A binder at this site on a DUF551 domain-containing protein had to satisfy charge and aromatic surface at once. Acidic side chains lay among tyrosines and phenylalanines, with basic residues nearby, and much of the site consisted of loops whose backbone groups would need hydrogen-bond partners once buried.

Target sequence: MNKLELAHSYALLHMTIPQYKDVDDLELVGWAFDYAEAMLAENEKRKDKSLPEVLEEWKLDWSQAPDGANWWAMDESGRSFWFAYEPYISSEYPDEWIFNGKNHGGIGHEYWKSPNFNYQGDWKDSLRKRP

Starting nanobody (VHH) sequence: QVQLQESGGGLVQPGGSLRLSCIASGRTSSISRVGWFRQVPGKERTFVSGIRLEDDRTYYVNSVKGRFTISRDRAKNTVYLQMNSLKPEDTAVYYCAASEMNTEFGYWGQGTQVTVSS

Predicted complex (target, then binder):
């Protein structure tokens, strides 16, 4: 429910209360918007409350990625990594993302621990390429 | 530089048992996965069983579940493959392999022959 809808509901309610009959319409509208803003602010403080949240697409923060990191993925365990090269799900350990260092010059520092950025999706869908 | 040394292979009758051992040496602190692969002449190596060293989670191909058990001895830096109820189709060269976290297996032993025959 947006601020305009909340303010409209507030105004309609207060038009029916006799003790407010002498309040001019512009003042009542002002009160309604003030009330709607307070409700939305309180809802932000109480994540468990009934007001609906705006759903936003999850995104990771590439500014935290080391130089040379081009991919990100999270394992079934919730551990997540930056990778230099595109990883794939291991056939031997099917709960993990792995990369093939053999085709890229062998063993080096080609993966790094990363924050998980509070990813909440299926770990098999977690793979992201750096823009 | 990680070196892996297998032992415990040999000849056994069908239904018999063997225990393979894999001792790791060198710069082992980065190793997080140890597994067993096997190879029949003329075919590619195939995965048999593995253990994740952080939490001892174990992995098996279906054809060996219930017959093979992978385990490790932290004090001896050794991984074991206990092979029970052996069948002729288990005949192969068995390789110990190791990898770092989230990488393909890159360290390999020399292999040990297991032969299951009457």
């Amino acid at each position: 429910m947006n601020k305009l809808e909340l303010a409209h509901s507030y105004a309609l309610l207060h038009m029916t209360i006799p003790q407010y009959k002498d309040v001019d319409d512009l003042e009542l509208v002002g009160w309604a918007f003030d009330y709607a803003e307070a409700m939305l602010a309180e809802n932000e403080k109480r994540k468990d409350k009934s007001l609906p949240e705006v759903l936003e697409e999850w995104k990771l923060d590439w500014s935290q990625a080391p130089d040379g990191a081009n991919w990100w993925a999270m394992d079934e365990s919730g551990r997540s990594f930056w990778f230099a090269y595109e990883p794939y799900i291991s056939s031997e350990y099917p709960d993990e993302w792995i990369f093939n260092g053999k085709n890229h010059g062998g063993i080096g520092h080609e993966y790094w621990k990363s924050p998980n950025f509070n990813y909440q999706g299926d770990w098999k869908d977690s793979l992201r390429k750096r823009p | 530089q990680v070196q892996l040394q297998e032992s415990g292979g040999g000849l056994v009758q069908p239904g018999g048992s063997l225990r393979l051992s894999c001792i790791a040496s060198g710069r082992t602190s980065s190793i997080s996965r140890v597994g067993w692969f096997r190879q029949v002449p003329g075919k590619e190596r195939t995965f048999v069983s593995g253990i994740r060293l952080e939490d001892d989670r174990t992995y098996y191909v279906n054809s060996v579940k219930g017959r093979f058990t992978i385990s490790r001895d932290r004090a001896k830096n050794t991984v074991y493959l206990q092979m029970n109820s052996l069948k002729p189709e288990d005949t192969a060269v068995y390789y110990c392999a190791a990898s770092e976290m989230n990488t393909e297996f890159g360290y390999w032993g020399q292999g040990t022959q297991v032969t299951v025959s009457s």

Residues were numbered sequentially along each chain, not by an antibody scheme. All structures and effects came from computation rather than experiment.

In the starting model, the binder's CDR1 and CDR2 loops formed salt bridges with target Glu76, Arg79, Asp95 and Glu96, while CDR3 lay against target Phe81, Tyr88, Phe99 and Tyr111. Each mutant was made from, and compared with, the best design so far, called the parent. All swaps refer to binder residues.

## Mutant 1

With Arg52→Gly, Phe105→Ser and Tyr107→Arg, predicted engagement with the target faded sharply. Binder Arg52 had formed salt bridges with target Asp95 and Glu96, and binder Phe105 had rested against target Glu92 and Tyr93. No reliable pose emerged. Losing both charge pairing and aromatic contact was a plausible cause, but the three swaps could not be separated.

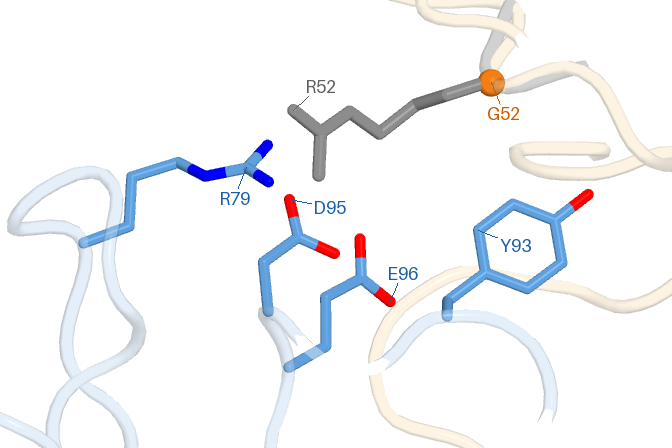
Arg52→Gly overlaid on the parent's pose, with the old side chain gray, the new residue orange, and target Arg79, Tyr93, Asp95 and Glu96 blue. In every panel, a dashed line is a polar contact in that particular model; a bond that most other predictions lack is treated as absent in the text.

## Mutant 2

Gly50→Pro was evaluated, and the mutant was predicted to bind more weakly than the parent. This CDR2 glycine had only grazed target Tyr93, and the mutant could not be placed with confidence. Proline restricts the backbone and may have disturbed neighbouring binder Ile51, whose backbone had hydrogen-bonded to that tyrosine.

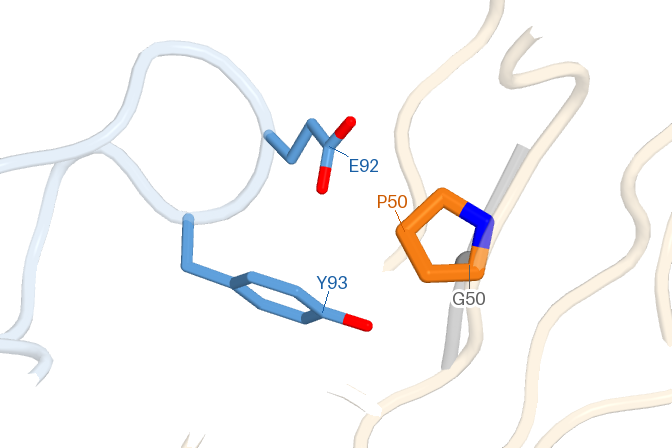
Gly50→Pro with target Glu92 and Tyr93.

## Mutant 3

For Tyr107→Asn, modelled binding was looser than the parent's. Neither residue at this CDR3 position kept steady contact with the target, so the contacts did not explain the decline.

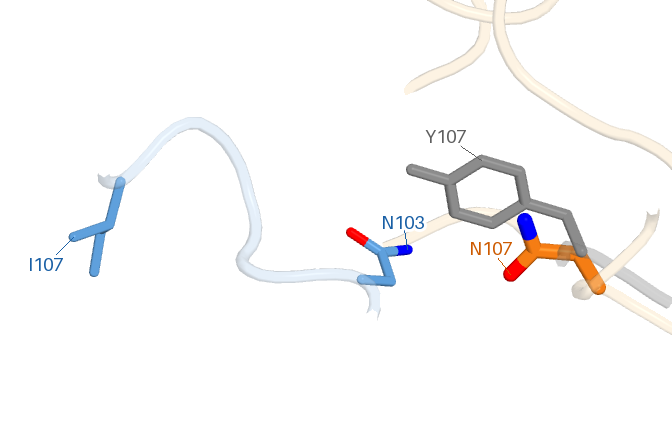
Tyr107→Asn with target Asn103 and Ile107.

## Mutant 4

Against the parent, Arg33→Gln, Glu100→Gln and Glu104→Gly together gave a far worse prediction. Binder Arg33 in CDR1 had paired with target Glu96, binder Glu104 in CDR3 had hydrogen-bonded to target Tyr88 and Phe99, and binder Glu100 had been peripheral. The mutant's placement was uncertain. A lost salt bridge and a more flexible CDR3 could both have contributed.

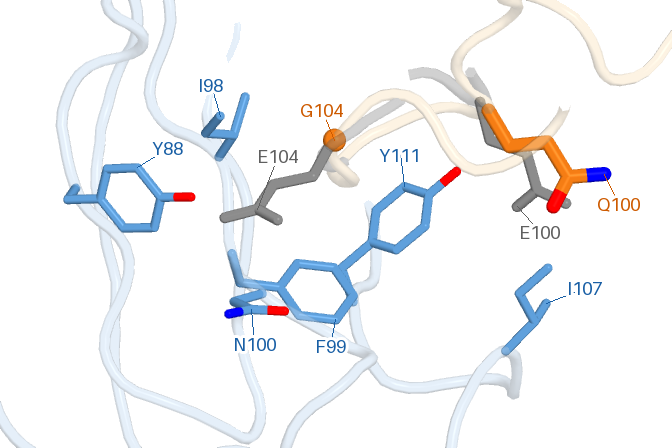
Glu104→Gly and Glu100→Gln on the parent's pose, with target Tyr88, Phe99, Ile107 and Tyr111.

## Mutant 5

With Tyr59→Gln, predicted engagement intensified, and this mutant became the parent. The CDR2 tyrosine had lain across target Tyr93, Pro94 and Asp95, hydrogen-bonding to the aspartate. Glutamine, slimmer and more flexible, kept the Pro94 contact and bonded to the backbone of target Glu92.

The pose also shifted. Binder Arg33 gained a salt bridge to target Asp95, binder Asn102 met target Glu96, and the backbone of binder Phe105 bonded to target Tyr93. That tyrosine lost its bonds to the backbones of binder Val34 and Ile51 and its contact with binder Phe47. The benefit may therefore have come from the resettled interface as much as from the new amide.

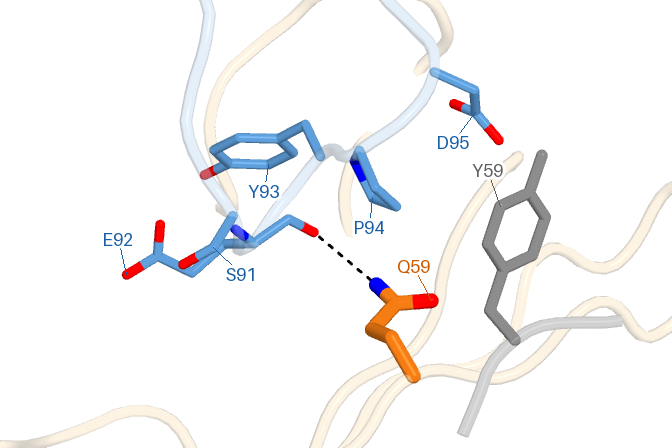
Tyr59→Gln with target Ser91 through Asp95.

## Mutant 6

Glu54→Tyr, Glu104→Tyr and Tyr107→Arg were evaluated together, and computed binding was much weaker. In the new parent, binder Glu54 had paired with target Arg79, binder Glu104 had bonded to target Tyr88, and binder Tyr107 had leaned on target Asn103. No dependable complex was obtained. Replacing two carboxylates with bulky rings may have disrupted these contacts, although no swap was isolated.

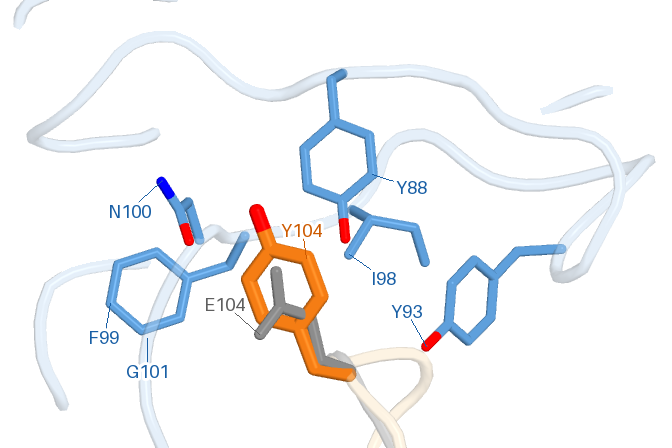
Glu104→Tyr on the parent's pose, with target Tyr88, Tyr93 and Phe99.

## Mutant 7

For Glu104→Arg, predicted binding was far looser. The glutamate had touched and hydrogen-bonded to target Tyr88, while its backbone bonded to target Asn103. Arginine is longer, oppositely charged and a hydrogen-bond donor rather than an acceptor. The model did not settle on a pose, suggesting that this parent accommodated the change poorly.

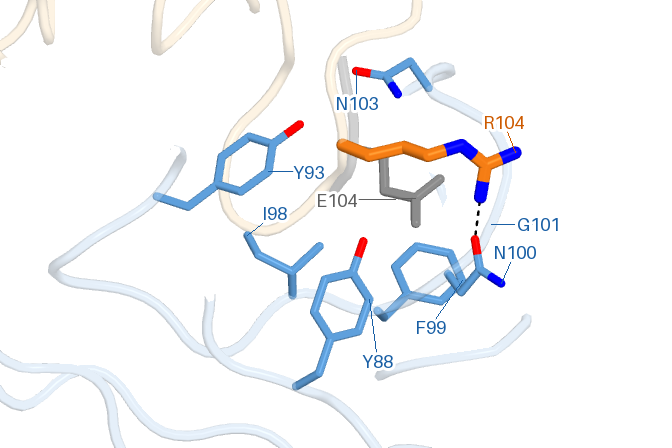
Glu104→Arg with target Tyr88, Phe99, Gly101 and Asn103.

## Mutant 8

Relative to the parent, Ser99→Gly, Asn102→Ala and Glu104→Asp gave a far worse computed result. Binder Asn102 in CDR3 had hydrogen-bonded to target Asp75 and the backbones of target Trp97 and Phe99, whereas binder Ser99 had scarcely reached the target. The mutant had no trustworthy pose. Alanine lacks the bonding amide, which made it a likely but unproven contributor.

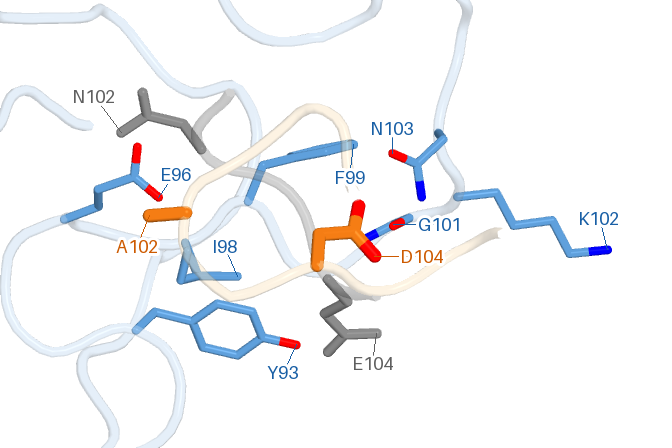
Asn102→Ala and Glu104→Asp on the parent's pose, with target Tyr93, Glu96, Phe99 and Asn103.

## Mutant 9

With Met101→Gly, predicted engagement fell steeply. This CDR3 methionine had lain against target Arg79 and Phe81, with its backbone bonded to target Tyr111. The mutant could not be positioned reliably, probably because glycine removed the nonpolar contact and loosened the loop.

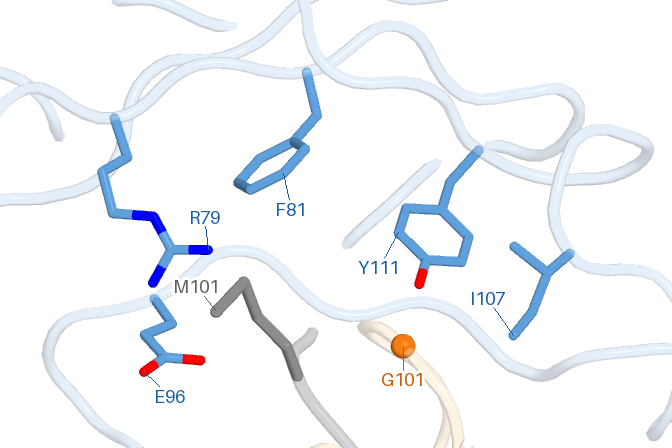
Met101→Gly with target Arg79, Phe81 and Tyr111.

## Mutant 10

Glu104→Asp was evaluated alone and was predicted to bind more weakly than the parent. Aspartate lost the contacts with target Tyr88 and Asn103, instead touching target Tyr93 and Asn100 and pairing backbone to backbone with target Phe99. Binder Thr103 also lost contact with target Tyr111. Since the charge was unchanged, the shorter reach was the likely cause.

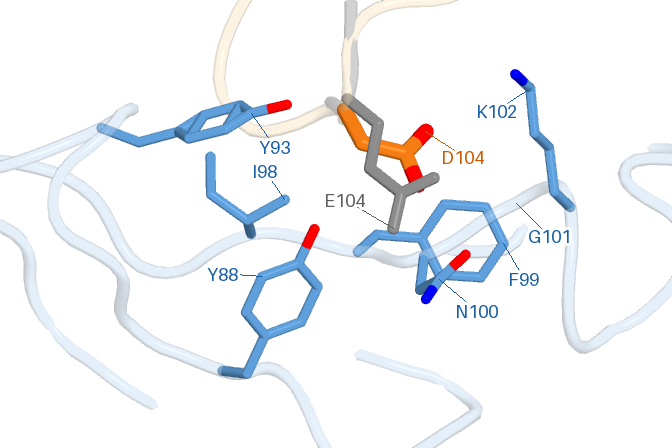
Glu104→Asp with target Tyr88, Tyr93, Phe99 and Asn100.

## Mutant 11

For Ser99→Asp, Met101→Gly and Phe105→Tyr, modelled binding was much looser. No credible pose was found. Removing the methionine that met target Arg79 and Phe81 had already been very costly alone and could account for this result. The effects of a new charge and a new hydroxyl near target Tyr93 remained unknown.

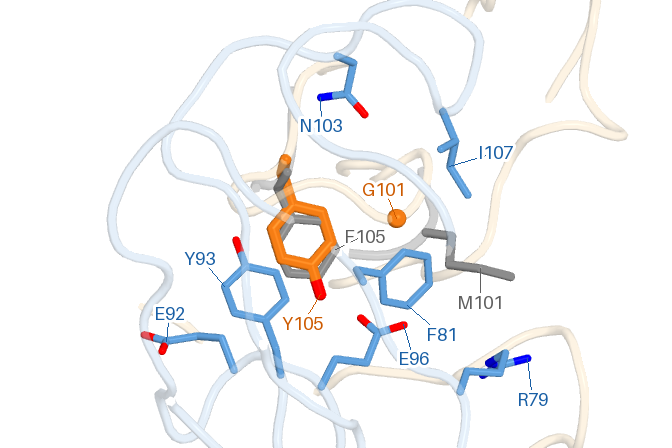
Met101→Gly and Phe105→Tyr on the parent's pose, with target Arg79, Phe81, Glu92 and Tyr93.

## Mutant 12

Compared with the parent, Met101→Val was predicted to be far worse. Valine kept the position nonpolar, yet the complex could not be modelled confidently. Together with the glycine result, this suggested that reaching target Arg79 and Phe81 depended on methionine's long, unbranched side chain.

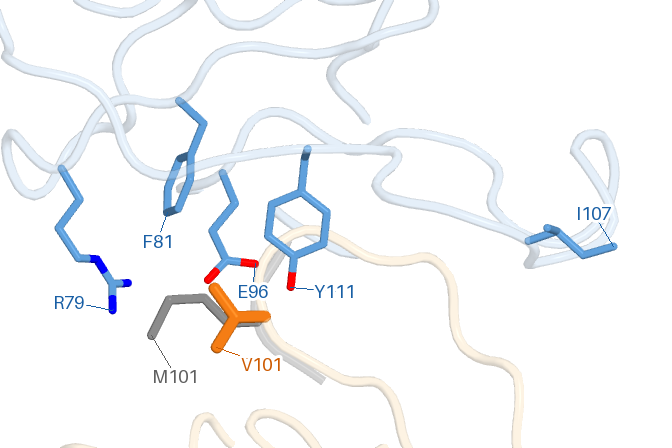
Met101→Val with target Arg79, Phe81 and Tyr111.

## Mutant 13

With Thr103→Ile, expected engagement weakened greatly. This CDR3 threonine had sat against target Phe99 and Tyr111 and hydrogen-bonded to target Asn103. The mutant's pose was unresolved. Isoleucine keeps the branching but replaces the hydroxyl with a larger nonpolar group, so lost polarity, crowding or both may have been responsible.

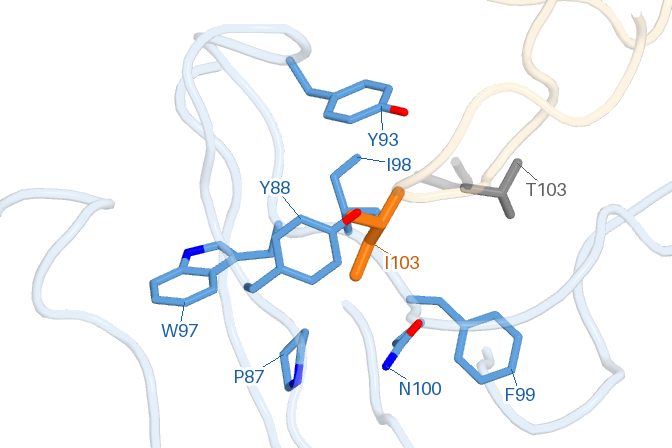
Thr103→Ile on the parent's pose, with target Tyr88, Tyr93, Trp97 and Phe99.

## Mutant 14

Arg33→Asn, Ser99→Gly and Glu100→Asp were evaluated together, and predicted binding was far weaker. Binder Arg33 had bridged target Asp95 and Glu96, while binder Glu100 had, in this parent, bonded to the backbones of target Gly105 and Gly106. No firm placement emerged. A neutral asparagine could not replace the salt bridges, and aspartate may have fallen short of the glycines, but individual costs were unknown.

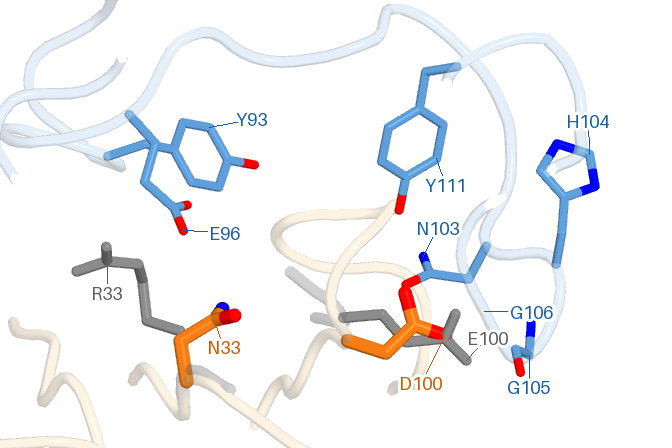
Arg33→Asn and Glu100→Asp on the parent's pose, with target Tyr93, Glu96, Gly105 and Gly106.

## Mutant 15

For Glu100→Leu, Asn102→Asp and Tyr107→Phe, computed binding was far looser. Without a reliable pose, the causes could only be inferred from the parent. Leucine could not reproduce the glutamate's bonds to the backbones of target Gly105 and Gly106, and aspartate would bring negative charge near target Asp75 and Glu96. Phenylalanine removed only a hydroxyl, although its effect was not isolated either.

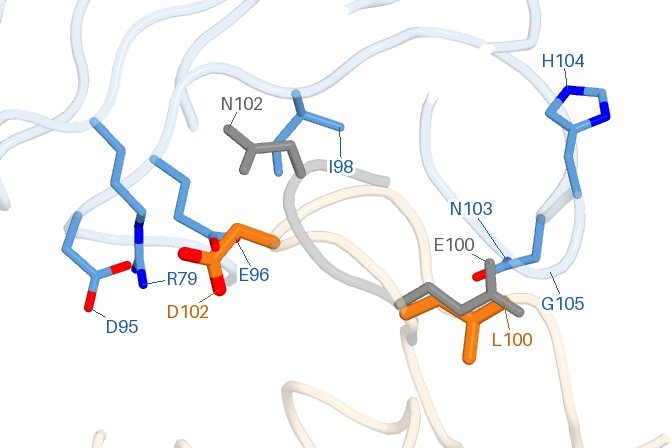
Asn102→Asp and Glu100→Leu on the parent's pose, with target Arg79, Glu96, Asn103 and Gly105.

## Mutant 16

Set against the parent, Arg52→Leu, Glu54→Asp and Glu100→Leu gave a much worse prediction. Binder Arg52 and Glu54 had paired with target Asp95 and Arg79, respectively. The swaps removed one partner, shortened the other and took away the carboxylate facing target Gly105 and Gly106. Any of these could have left the mutant without a well-defined pose.

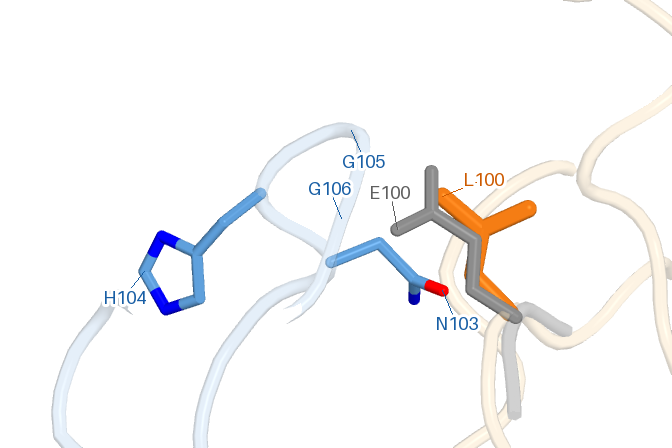
Glu100→Leu on the parent's pose, with target Asn103, His104, Gly105 and Gly106.

## Mutant 17

With Glu54→Lys, predicted engagement dropped sharply. The CDR2 glutamate had formed a salt bridge with target Arg79, which also lay close to binder Arg52. No convincing pose remained, probably because lysine turned an attraction into a repulsion in an already positive neighbourhood.

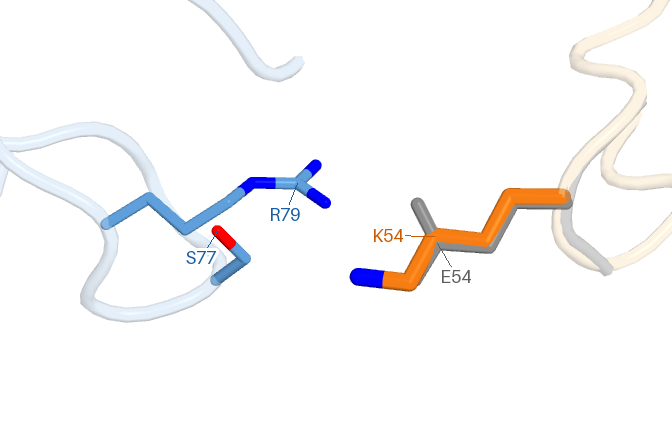
Glu54→Lys on the parent's pose, with target Ser77 and Arg79.

## Mutant 18

Arg57→Lys, Ser99→Asn and Glu104→Arg were evaluated together. The mutant was predicted to bind far more strongly than the parent, and all three swaps were kept. Binder Lys57 preserved the CDR2 salt bridges to target Glu76 and Asp95, and binder Asn99 only brushed target Tyr93. Binder Arg104 gave up the glutamate's contacts with target Tyr88 and Asn103 and bonded to the backbone of target Gly101. Binder Gln59 gained a bond to the backbone of target Ser91, while binder Asn102 lost contact with target Glu96.

Glu104→Arg alone had been strongly unfavorable, so one or both accompanying swaps apparently offset that cost or changed how the arginine fitted. The modest contact changes did not fully explain so large a gain.

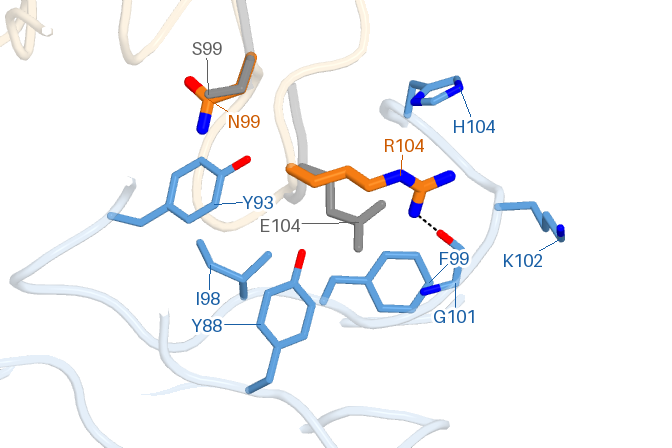
Glu104→Arg and Ser99→Asn with target Tyr88, Tyr93, Phe99 and Gly101.

## What the predictions favored

Mutant 18 was the best design overall, carrying Arg57→Lys, Tyr59→Gln, Ser99→Asn and Glu104→Arg. Its predicted binding was far better than that of the starting design, and its interface was modelled with moderate confidence.

Final sequence: QVQLQESGGGLVQPGGSLRLSCIASGRTSSISRVGWFRQVPGKERTFVSGIRLEDDKTQYVNSVKGRFTISRDRAKNTVYLQMNSLKPEDTAVYYCAANEMNTRFGYWGQGTQVTVSS

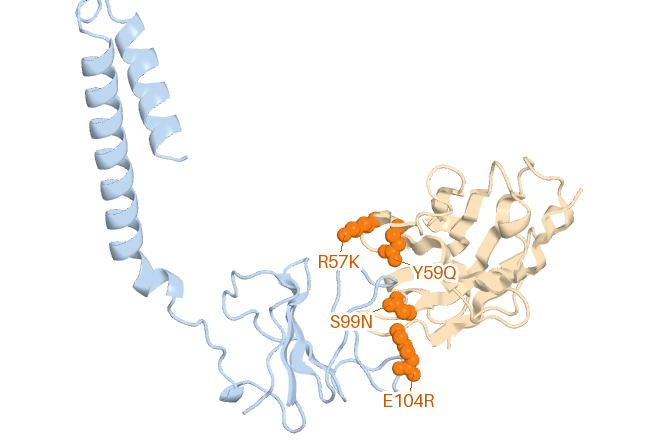
The final complex, with the target pale blue, the binder pale orange and the side chains that differ from the start as orange spheres.

The predictions favored a binder that matched the site's charges locally: Arg33, Arg52 and a basic residue at position 57 facing target Glu76, Asp95 and Glu96, and binder Glu54 facing target Arg79. At binder position 59, a glutamine able to bond to the target's loop backbone was preferred to tyrosine. Framework Phe37 and Phe47 of the binder remained against target Glu92.

In CDR3, the favored design kept a long nonpolar Met101 against target Arg79 and Phe81, the Asn102 amide bonded to target Asp75 and Trp97, a small polar Thr103 beside target Tyr111, and an aromatic Phe105 on target Tyr93. Single swaps supported binder positions 54, 59, 101 and 103 directly, whereas the other assignments rested on contacts or combined swaps. Arginine at binder position 104 was favored only in the company of Lys57 and Asn99; without them, glutamate outperformed both arginine and aspartate.

On the binder, the predictions argued against reversing the charge at position 54, shortening Met101, and introducing isoleucine at 103, proline at 50 or asparagine at 107. They also cautioned against discarding a swap on the evidence of a single sequence background.